Tuning a minibinder against a transglycosylase SLT domain protein

Target, a transglycosylase SLT domain-containing protein from Balneatrix alpica: MAGRKGRALLRHLQTALRGGLFFIALSNPSQADNLAGIEFVSRHPLAYADPYLSQVWLISQSERLQPYLPEANQRQQLLHATLTAAAEYQLDPDLLLAIMHVESHFDRFAVSRAGAIGVMQIMGFWRQELEQEGANLLDTPTNIRMGSRILHHYLQREQGRIAWALSRYNGSSGQANYVLKVQKWWLYYRF

Starting binder, 65 residues long: MLLEGIPEDELMDYIAELDEVVDRYEQAVADGDNEASLEYAEQIIIMTYAMTPEQNAKFRAYRNQ

Co-folded model of the target and the binder:
Amino acid sequence: MAGRKGRALLRHLQTALRGGLFFIALSNPSQADNLAGIEFVSRHPLAYADPYLSQVWLISQSERLQPYLPEANQRQQLLHATLTAAAEYQLDPDLLLAIMHVESHFDRFAVSRAGAIGVMQIMGFWRQELEQEGANLLDTPTNIRMGSRILHHYLQREQGRIAWALSRYNGSSGQANYVLKVQKWWLYYRF
Amino acid sequence: MLLEGIPEDELMDYIAELDEVVDRYEQAVADGDNEASLEYAEQIIIMTYAMTPEQNAKFRAYRNQ
């Protein structure tokens, strides 16, 4: 019984999602006053190229993630993908963990009401914008790499100002609420 | 679009079905079958989107038992 009604609903939603519920909420910076006071001071990205530091980081962050992601091979996959993407896009891997905590609680199957998908909550239109039309946004390494590329894009536009790039990443109109949540969990994940 | 979620009397069967789709997805990934894994991924996305946040929390709890 439950499958029949759920399947009919599923087919209607499949059409709506494929019909491109395209959320164009890229706000221009109508700036909230307090972003300038929100700081993210990180290790130099090249520090994580040291195999000893990266191994200690993997062990330490695996322990911190266990309550949110209890399966060890999923934690390992996510943490390795995080280091790889952070190295590729010159990002703080602790910042990427904080973003994932706020966005999805590390749930690779998370889908928001706006249609944001996966651990970094990527909108489907980014597949087209980044010429990655076949990308599987439920695949954690793929999701983290694309989310990191998107964040890198916003950092370049904001001249390295992390709080401002985060506001754009979330689609906030310069509001500090999201950025403060990310800063809170960044402080927790700081290595 | 207003999504009212899955009827309560159907929710546990729906969650069990979604869990089976996740298992098929994982198997398709392990097999390197990119076409099948993408089809299952789309199905997971649609089925997850149809649930309320509360129902999604129940699915996460079901998966993490």
């Amino acid at each position: 019984m439950a499958g029949r009604k759920g399947r009919a609903l599923l087919r209607h939603l499949q059409t709506a999602l494929r019909g491109g519920l395209f959320f164009i909420a890229l706000s221009n910076p109508s700036q909230a006053d307090n972003l300038a006071g929100i700081e993210f001071v990180s290790r130099h990205p090249l520090a994580y190229a040291d195999p000893y530091l990266s191994q200690v980081w993997l062990i330490s962050q695996s322990e911190r993630l266990q309550p949110y992601l209890p399966e060890a091979n999923q934690r390992q996959q996510l943490l390795h993908a995080t280091l790889t993407a952070a190295a590729e896009y010159q990002l703080d891997p602790d910042l990427l963990l904080a973003i994932m905590h706020v966005e999805s609680h590390f749930d690779r199957f998370a889908v928001s009401r706006a249609g944001a998908i996966g651990v970094m909550q990527i909108m489907g239109f980014w597949r087209q914008e980044l010429e990655q039309e076949g990308a599987n946004l439920l695949d954690t390494p793929t999701n983290i790499r694309m989310g990191s590329r998107i964040l890198h894009h916003y950092l370049q536009r904001e001249q390295g100002r992390i709080a401002w790039a985060l506001s754009r990443y979330n689609g906030s109109s310069g509001q500090a609420n999201y950025v403060l949540k990310v800063q809170k969990w960044w402080l927790y994940y700081r290595f | 679009m207003l999504l009212e979620g899955i009827p309560e009397d159907e929710l546990m069967d729906y969650i069990a079905e979604l869990d089976e789709v996740v298992d098929r997805y994982e198997q398709a990934v392990a097999d390197g079958d990119n076409e099948a894994s993408l089809e299952y991924a789309e199905q997971i996305i649609i089925m997850t989107y149809a649930m309320t946040p509360e129902q999604n929390a129940k699915f996460r709890a079901y998966r993490n038992q």

The site is made of target loops, chiefly the stretch from D107 to I117 and a second around N136 and L138. It offers the hydrophobic side chains of F109, V111, I117 and L138, with the charged D107, R108 and R113 close by. The binder meets it with three helices. All the structures and binding effects here come from computation, and none has been measured.

Each mutant is built on the working design, the best sequence so far, and compared with it.

Against the starting binder, N56Q likely wins on binding. In the binder's third helix, N56 has no lasting contact with the target, whereas Q56 forms a hydrogen bond to the backbone of the target's V111. Glutamine carries the same amide one carbon farther out, which plausibly supplies the reach. The binder settles a little differently and its I45 loses touch with V111, but the trade looks worthwhile. N56Q joins the working design.

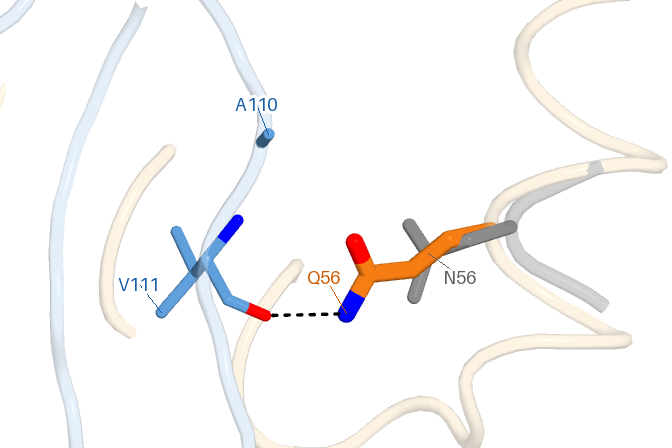
N56Q beside the target's A110 and V111, with the old side chain in gray, the new one in orange and target residues in blue. The close-ups each come from a single predicted structure, whose polar contacts are dashed; a bond that most other predictions lack is treated as absent in the text.

The binder bearing L38A is predicted to stick less well than the working design. L38, in the second helix, rests against the target's N136, and alanine seems too short to do so. The binder moves somewhat and its N64 picks up the target's P70, apparently without making up the loss. L38 stays.

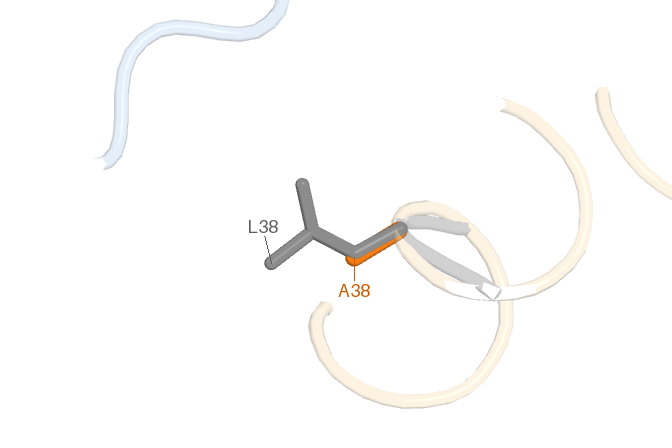
L38A, with the old binder overlaid on the new pose and no target residue near enough to draw.

Next comes S37T with T48V, and the computed verdict is an improved binder. Both sit in the second helix. S37 has no regular partner, while T37 just grazes the target's N136. Position 48 lies against the target's V111 before and after, but valine replaces threonine's hydroxyl with a methyl, a natural match for a hydrophobic neighbor. That may explain the gain, though neither substitution is tested alone. Both are carried forward.

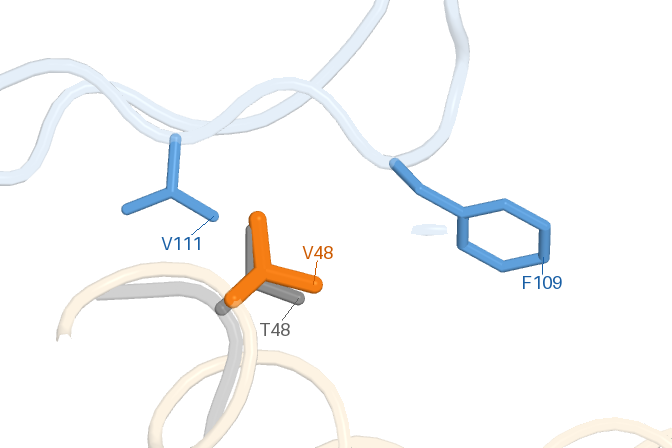
T48V with the target's F109 and V111.

With Y40L in place, predicted binding is about the same as for the working design. Although position 40 is in the second helix, neither tyrosine nor leucine keeps up a contact with the target, so there is little to gain or lose. Y40 is retained.

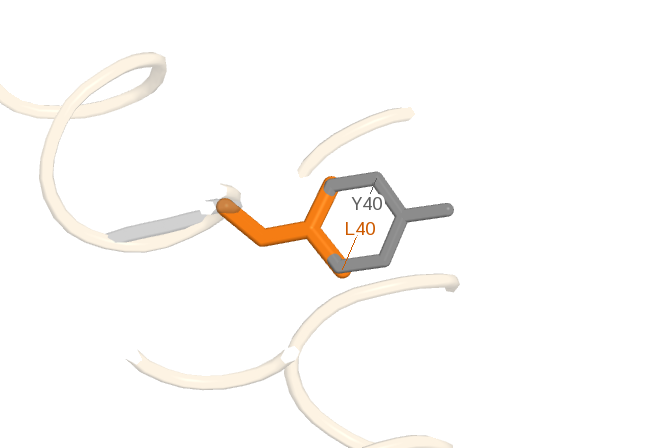
Y40L, with the old binder overlaid on the new pose and no target residue within drawing range.

The modelled interaction suffers badly with A41L and F59R together. In the working design, the second helix's A41 nestles against the target's L138, and the third helix's F59 brushes the target's F109. The mutant docks differently, with L41 against the target's A176, V179 and L180, and R59 without a partner. Leucine may be too bulky for the original spot, but the new charge at 59 could also be responsible. Neither is kept.

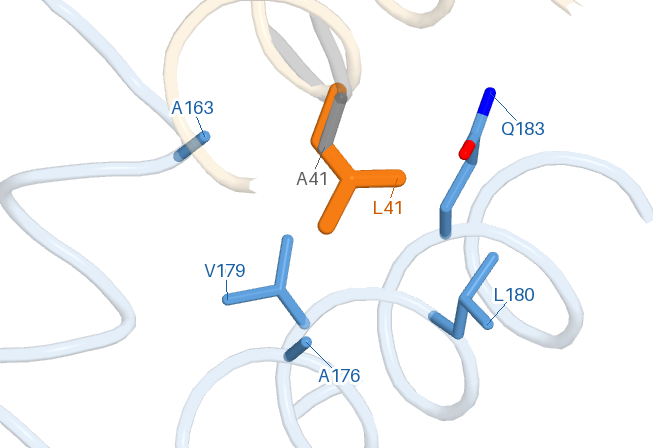
A41L among the target's A176, V179 and L180, with the old binder overlaid on the new pose.

The mutant with V22M and L38T likely loses to the working design. In the first helix, methionine leans on the target's F109 just as valine does. T38, however, gives up leucine's contact with the target's N136. This echoes L38A and suggests that a short side chain at 38 is the problem, although M22 may contribute. Both are dropped.

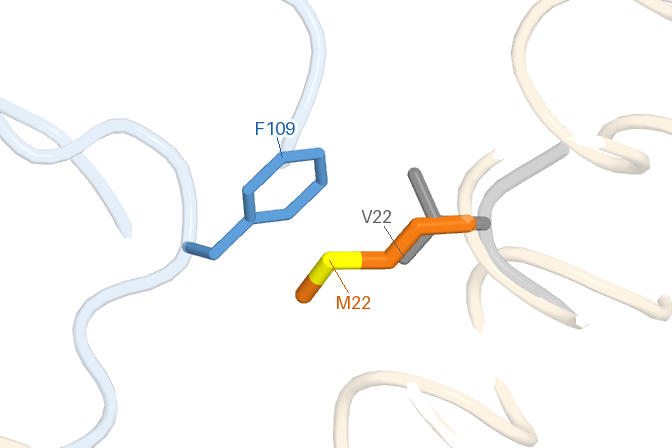
V22M next to the target's F109.

A binder carrying A41V and I44Y is expected to hold the target far less well. V41 still touches the target's L138. Y44, in the second helix, keeps isoleucine's contacts with the target's F109 and L138, and adds V111 and a hydrogen bond to the F109 backbone. But the binder is displaced. Its Y25 gains L138, while its I45 loses that residue and its Y49 loses both V111 and a hydrogen bond to the backbone of the target's R113. The added bulk probably unseats the rest of the helix, so new contacts at one position can mislead. The pair is discarded.

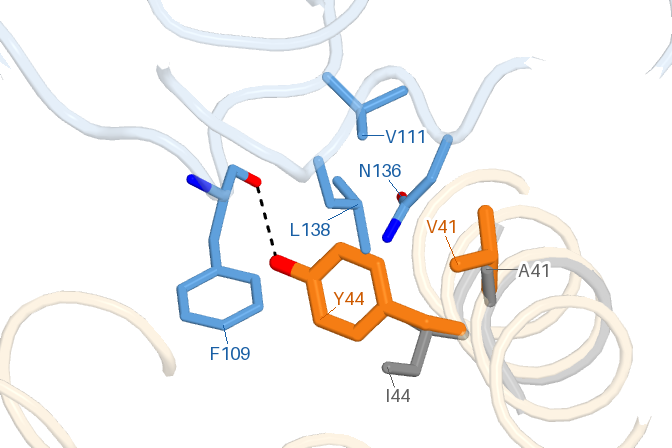
I44Y and A41V with the target's F109, V111, N136 and L138, the old binder overlaid on the new pose.

For L2R with E26D, the prediction is an equivalent binder. L2, in the binder's opening loop, only skims the target's R113, and R2 has no persistent contact. In the first helix, D26 preserves the salt bridge that E26 makes with the target's R108, so the shorter acid appears to reach well enough. The working design is unchanged.

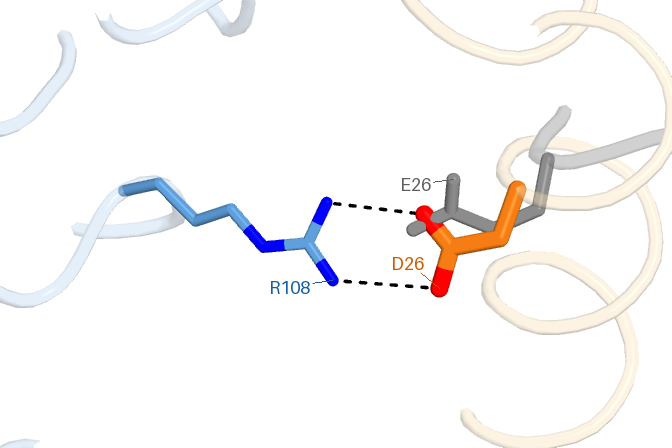
E26D with the target's R108.

With Y25S and Y49H in place, computed binding is much weaker. Y25, in the first helix, normally hydrogen bonds to the target's N136. Y49, in the second, lies against the target's V111 and R113 and bonds to the R113 backbone. The mutant takes up another pose, with S25 on the target's L180 and H49 on its W186 and R190. The tyrosines may anchor opposite ends of the site, but their shares of the loss cannot be separated. Both stay.

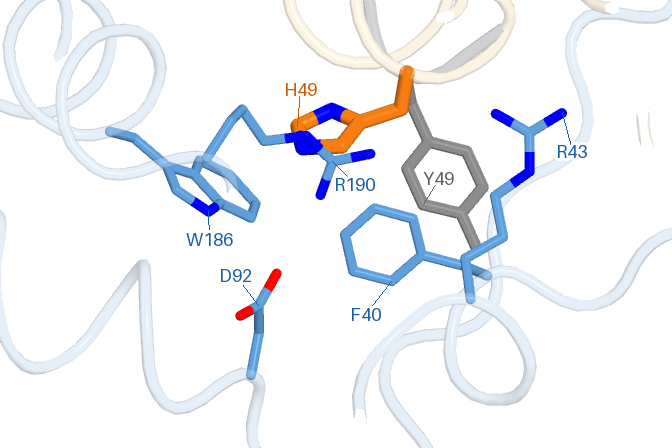
Y49H near the target's W186 and R190, with the old binder overlaid on the new pose.

The predicted interaction suffers with E26Q. Glutamine is about the size of glutamate but uncharged, and the salt bridge to the target's R108 dwindles to a glancing touch. Taken with E26D, this suggests that charge matters more than length here. E26 is kept.

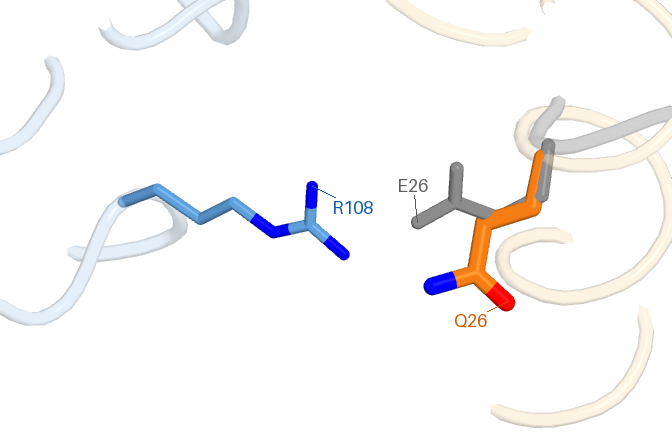
E26Q with the target's R108.

V22N combined with A41R likely loses by a wide margin. The mutant cannot be placed on the target with confidence, so its contacts are unknown. It puts a polar amide where V22 meets the target's F109 and a long, charged side chain where A41 meets the target's L138. Either could spoil a hydrophobic contact, and neither is adopted.

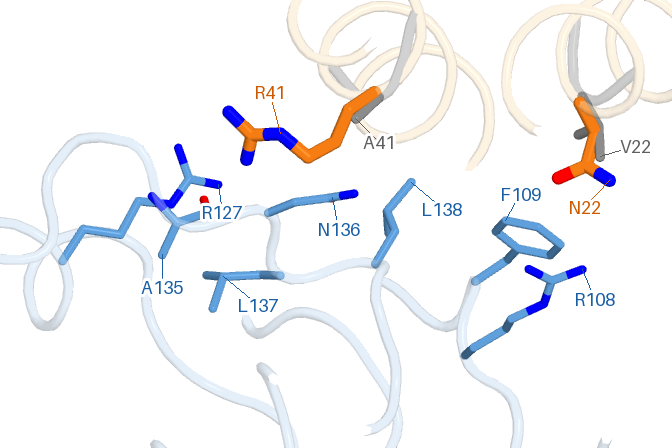
A41R and V22N overlaid on the earlier design's pose, near the target's R108, F109, N136 and L138.

The binder bearing V22A is predicted to stick about as well as the working design. Alanine still reaches the target's F109, and the binder's F59 now sits more fully against that ring. Position 22 therefore seems not to need all of valine's bulk. With no clear gain, V22 remains.

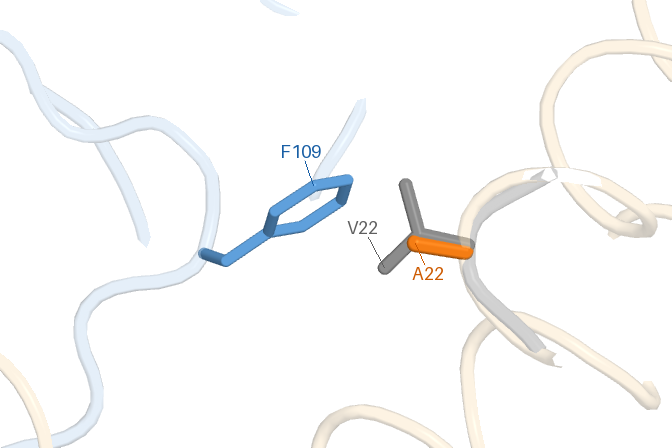
V22A beside the target's F109, with the old binder overlaid on the new pose.

For A41E with Y49F, the computed verdict is a severely impaired binder. E41 keeps the target's L138 and adds a contact with N136, a salt bridge to R127 and a hydrogen bond to the L137 backbone. F49 still lies against the target's V111 and R113 but, lacking a hydroxyl, loses the bond to the R113 backbone. Elsewhere in the binder, L38 lets go of N136, Y25 leans on it, and F59 meets F109. The new contacts do not explain the loss. The cost of partly burying a carboxylate, the missing tyrosine bond, or both might. Neither substitution is kept.

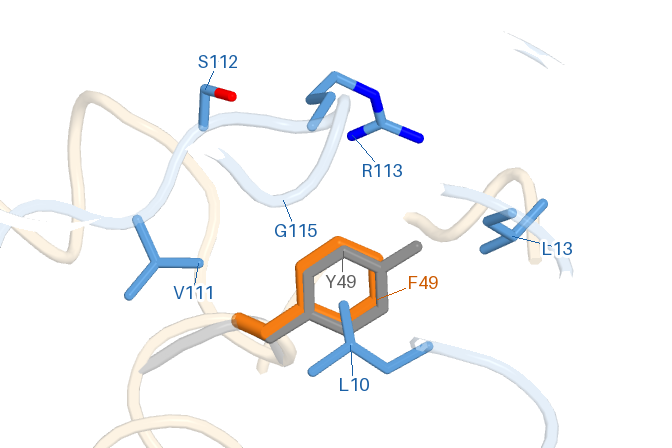
Y49F with the target's V111, S112 and R113, the old binder overlaid on the new pose.

With I44V in place, expected binding is about the same. Valine is one carbon smaller yet still touches the target's F109 and L138, and the binder's Y25 gains some packing against the target's N136. A slightly smaller branched side chain seems to serve equally well. I44 stays.

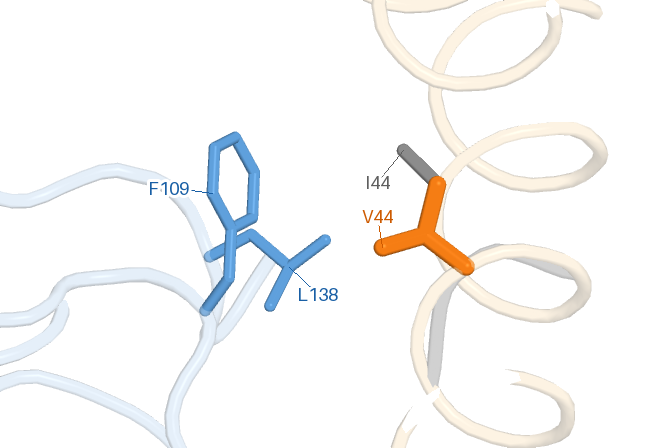
I44V with the target's F109 and L138.

The modelled interaction is essentially unaffected by L2R alone. The faint contact with the target's R113 again disappears, while the binder's F59 settles against the target's F109. As the earlier pairing with E26D implied, position 2 appears to contribute little, and it remains leucine.

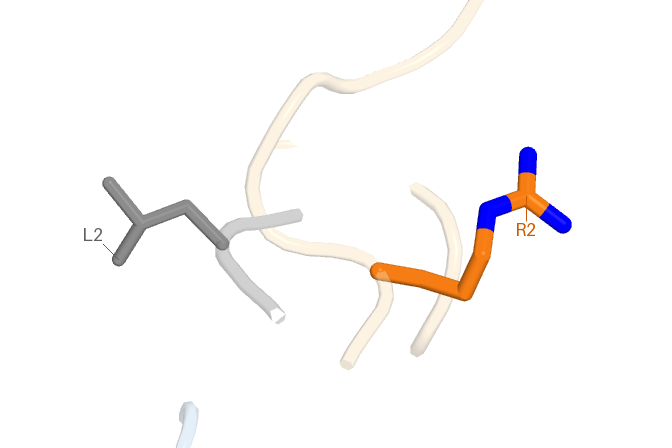
L2R, with the old binder overlaid on the new pose and no target residue close enough to show.

A61E likely ties with the working design. Neither residue at this third-helix position engages the target, so the added charge has no partner there. The binder's F59 again meets the target's F109, with no evident benefit. The substitution is left out.

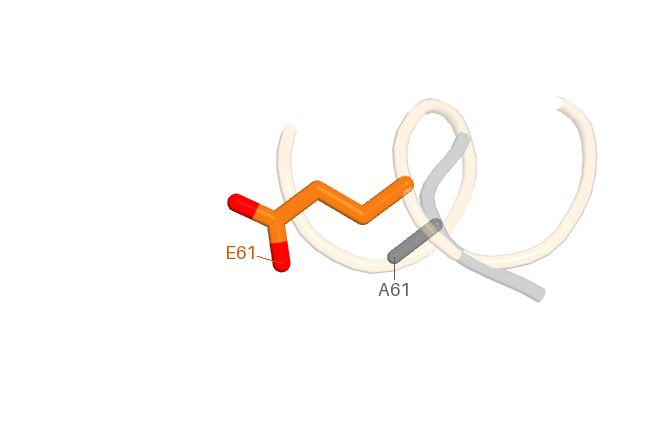
A61E, with no target residue near enough to draw.

The best design overall carries S37T, T48V and N56Q. It is predicted to bind far better than the starting binder, and its interface is modelled with confidence.

Its sequence: MLLEGIPEDELMDYIAELDEVVDRYEQAVADGDNEATLEYAEQIIIMVYAMTPEQQAKFRAYRNQ

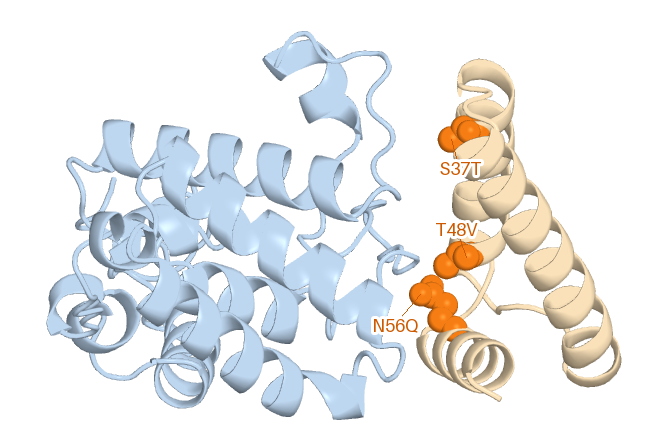
The whole final complex, with the target in pale blue, the binder in pale orange and the side chains that differ from the start as orange spheres.

The predictions favor a close-fitting hydrophobic center. On the binder, that means valine or alanine at 22 against the target's F109, alanine at 41 against L138, isoleucine or valine at 44 across both, I45 against I117 and L138, and V48 against V111, the last supported only together with T37. Position 38 does better with leucine, which reaches the target's N136, than with something short.

Around that center, they favor polar groups with definite partners: Q56 for the target's V111 backbone, an acid at 26 for R108, and probably Y25 for N136 and Y49 for the R113 backbone. The binder's R60 pairs with the target's D107 and its R63 sits near the like-charged R108, but neither is tested. Binder positions 2, 40 and 61 look tolerant. The changes to avoid are neutralizing 26, shortening 38, replacing the tyrosines at 25 and 49, and crowding 41 or 44. Every mutant with a larger residue at 41 is predicted to bind far worse, though each also carries a second substitution.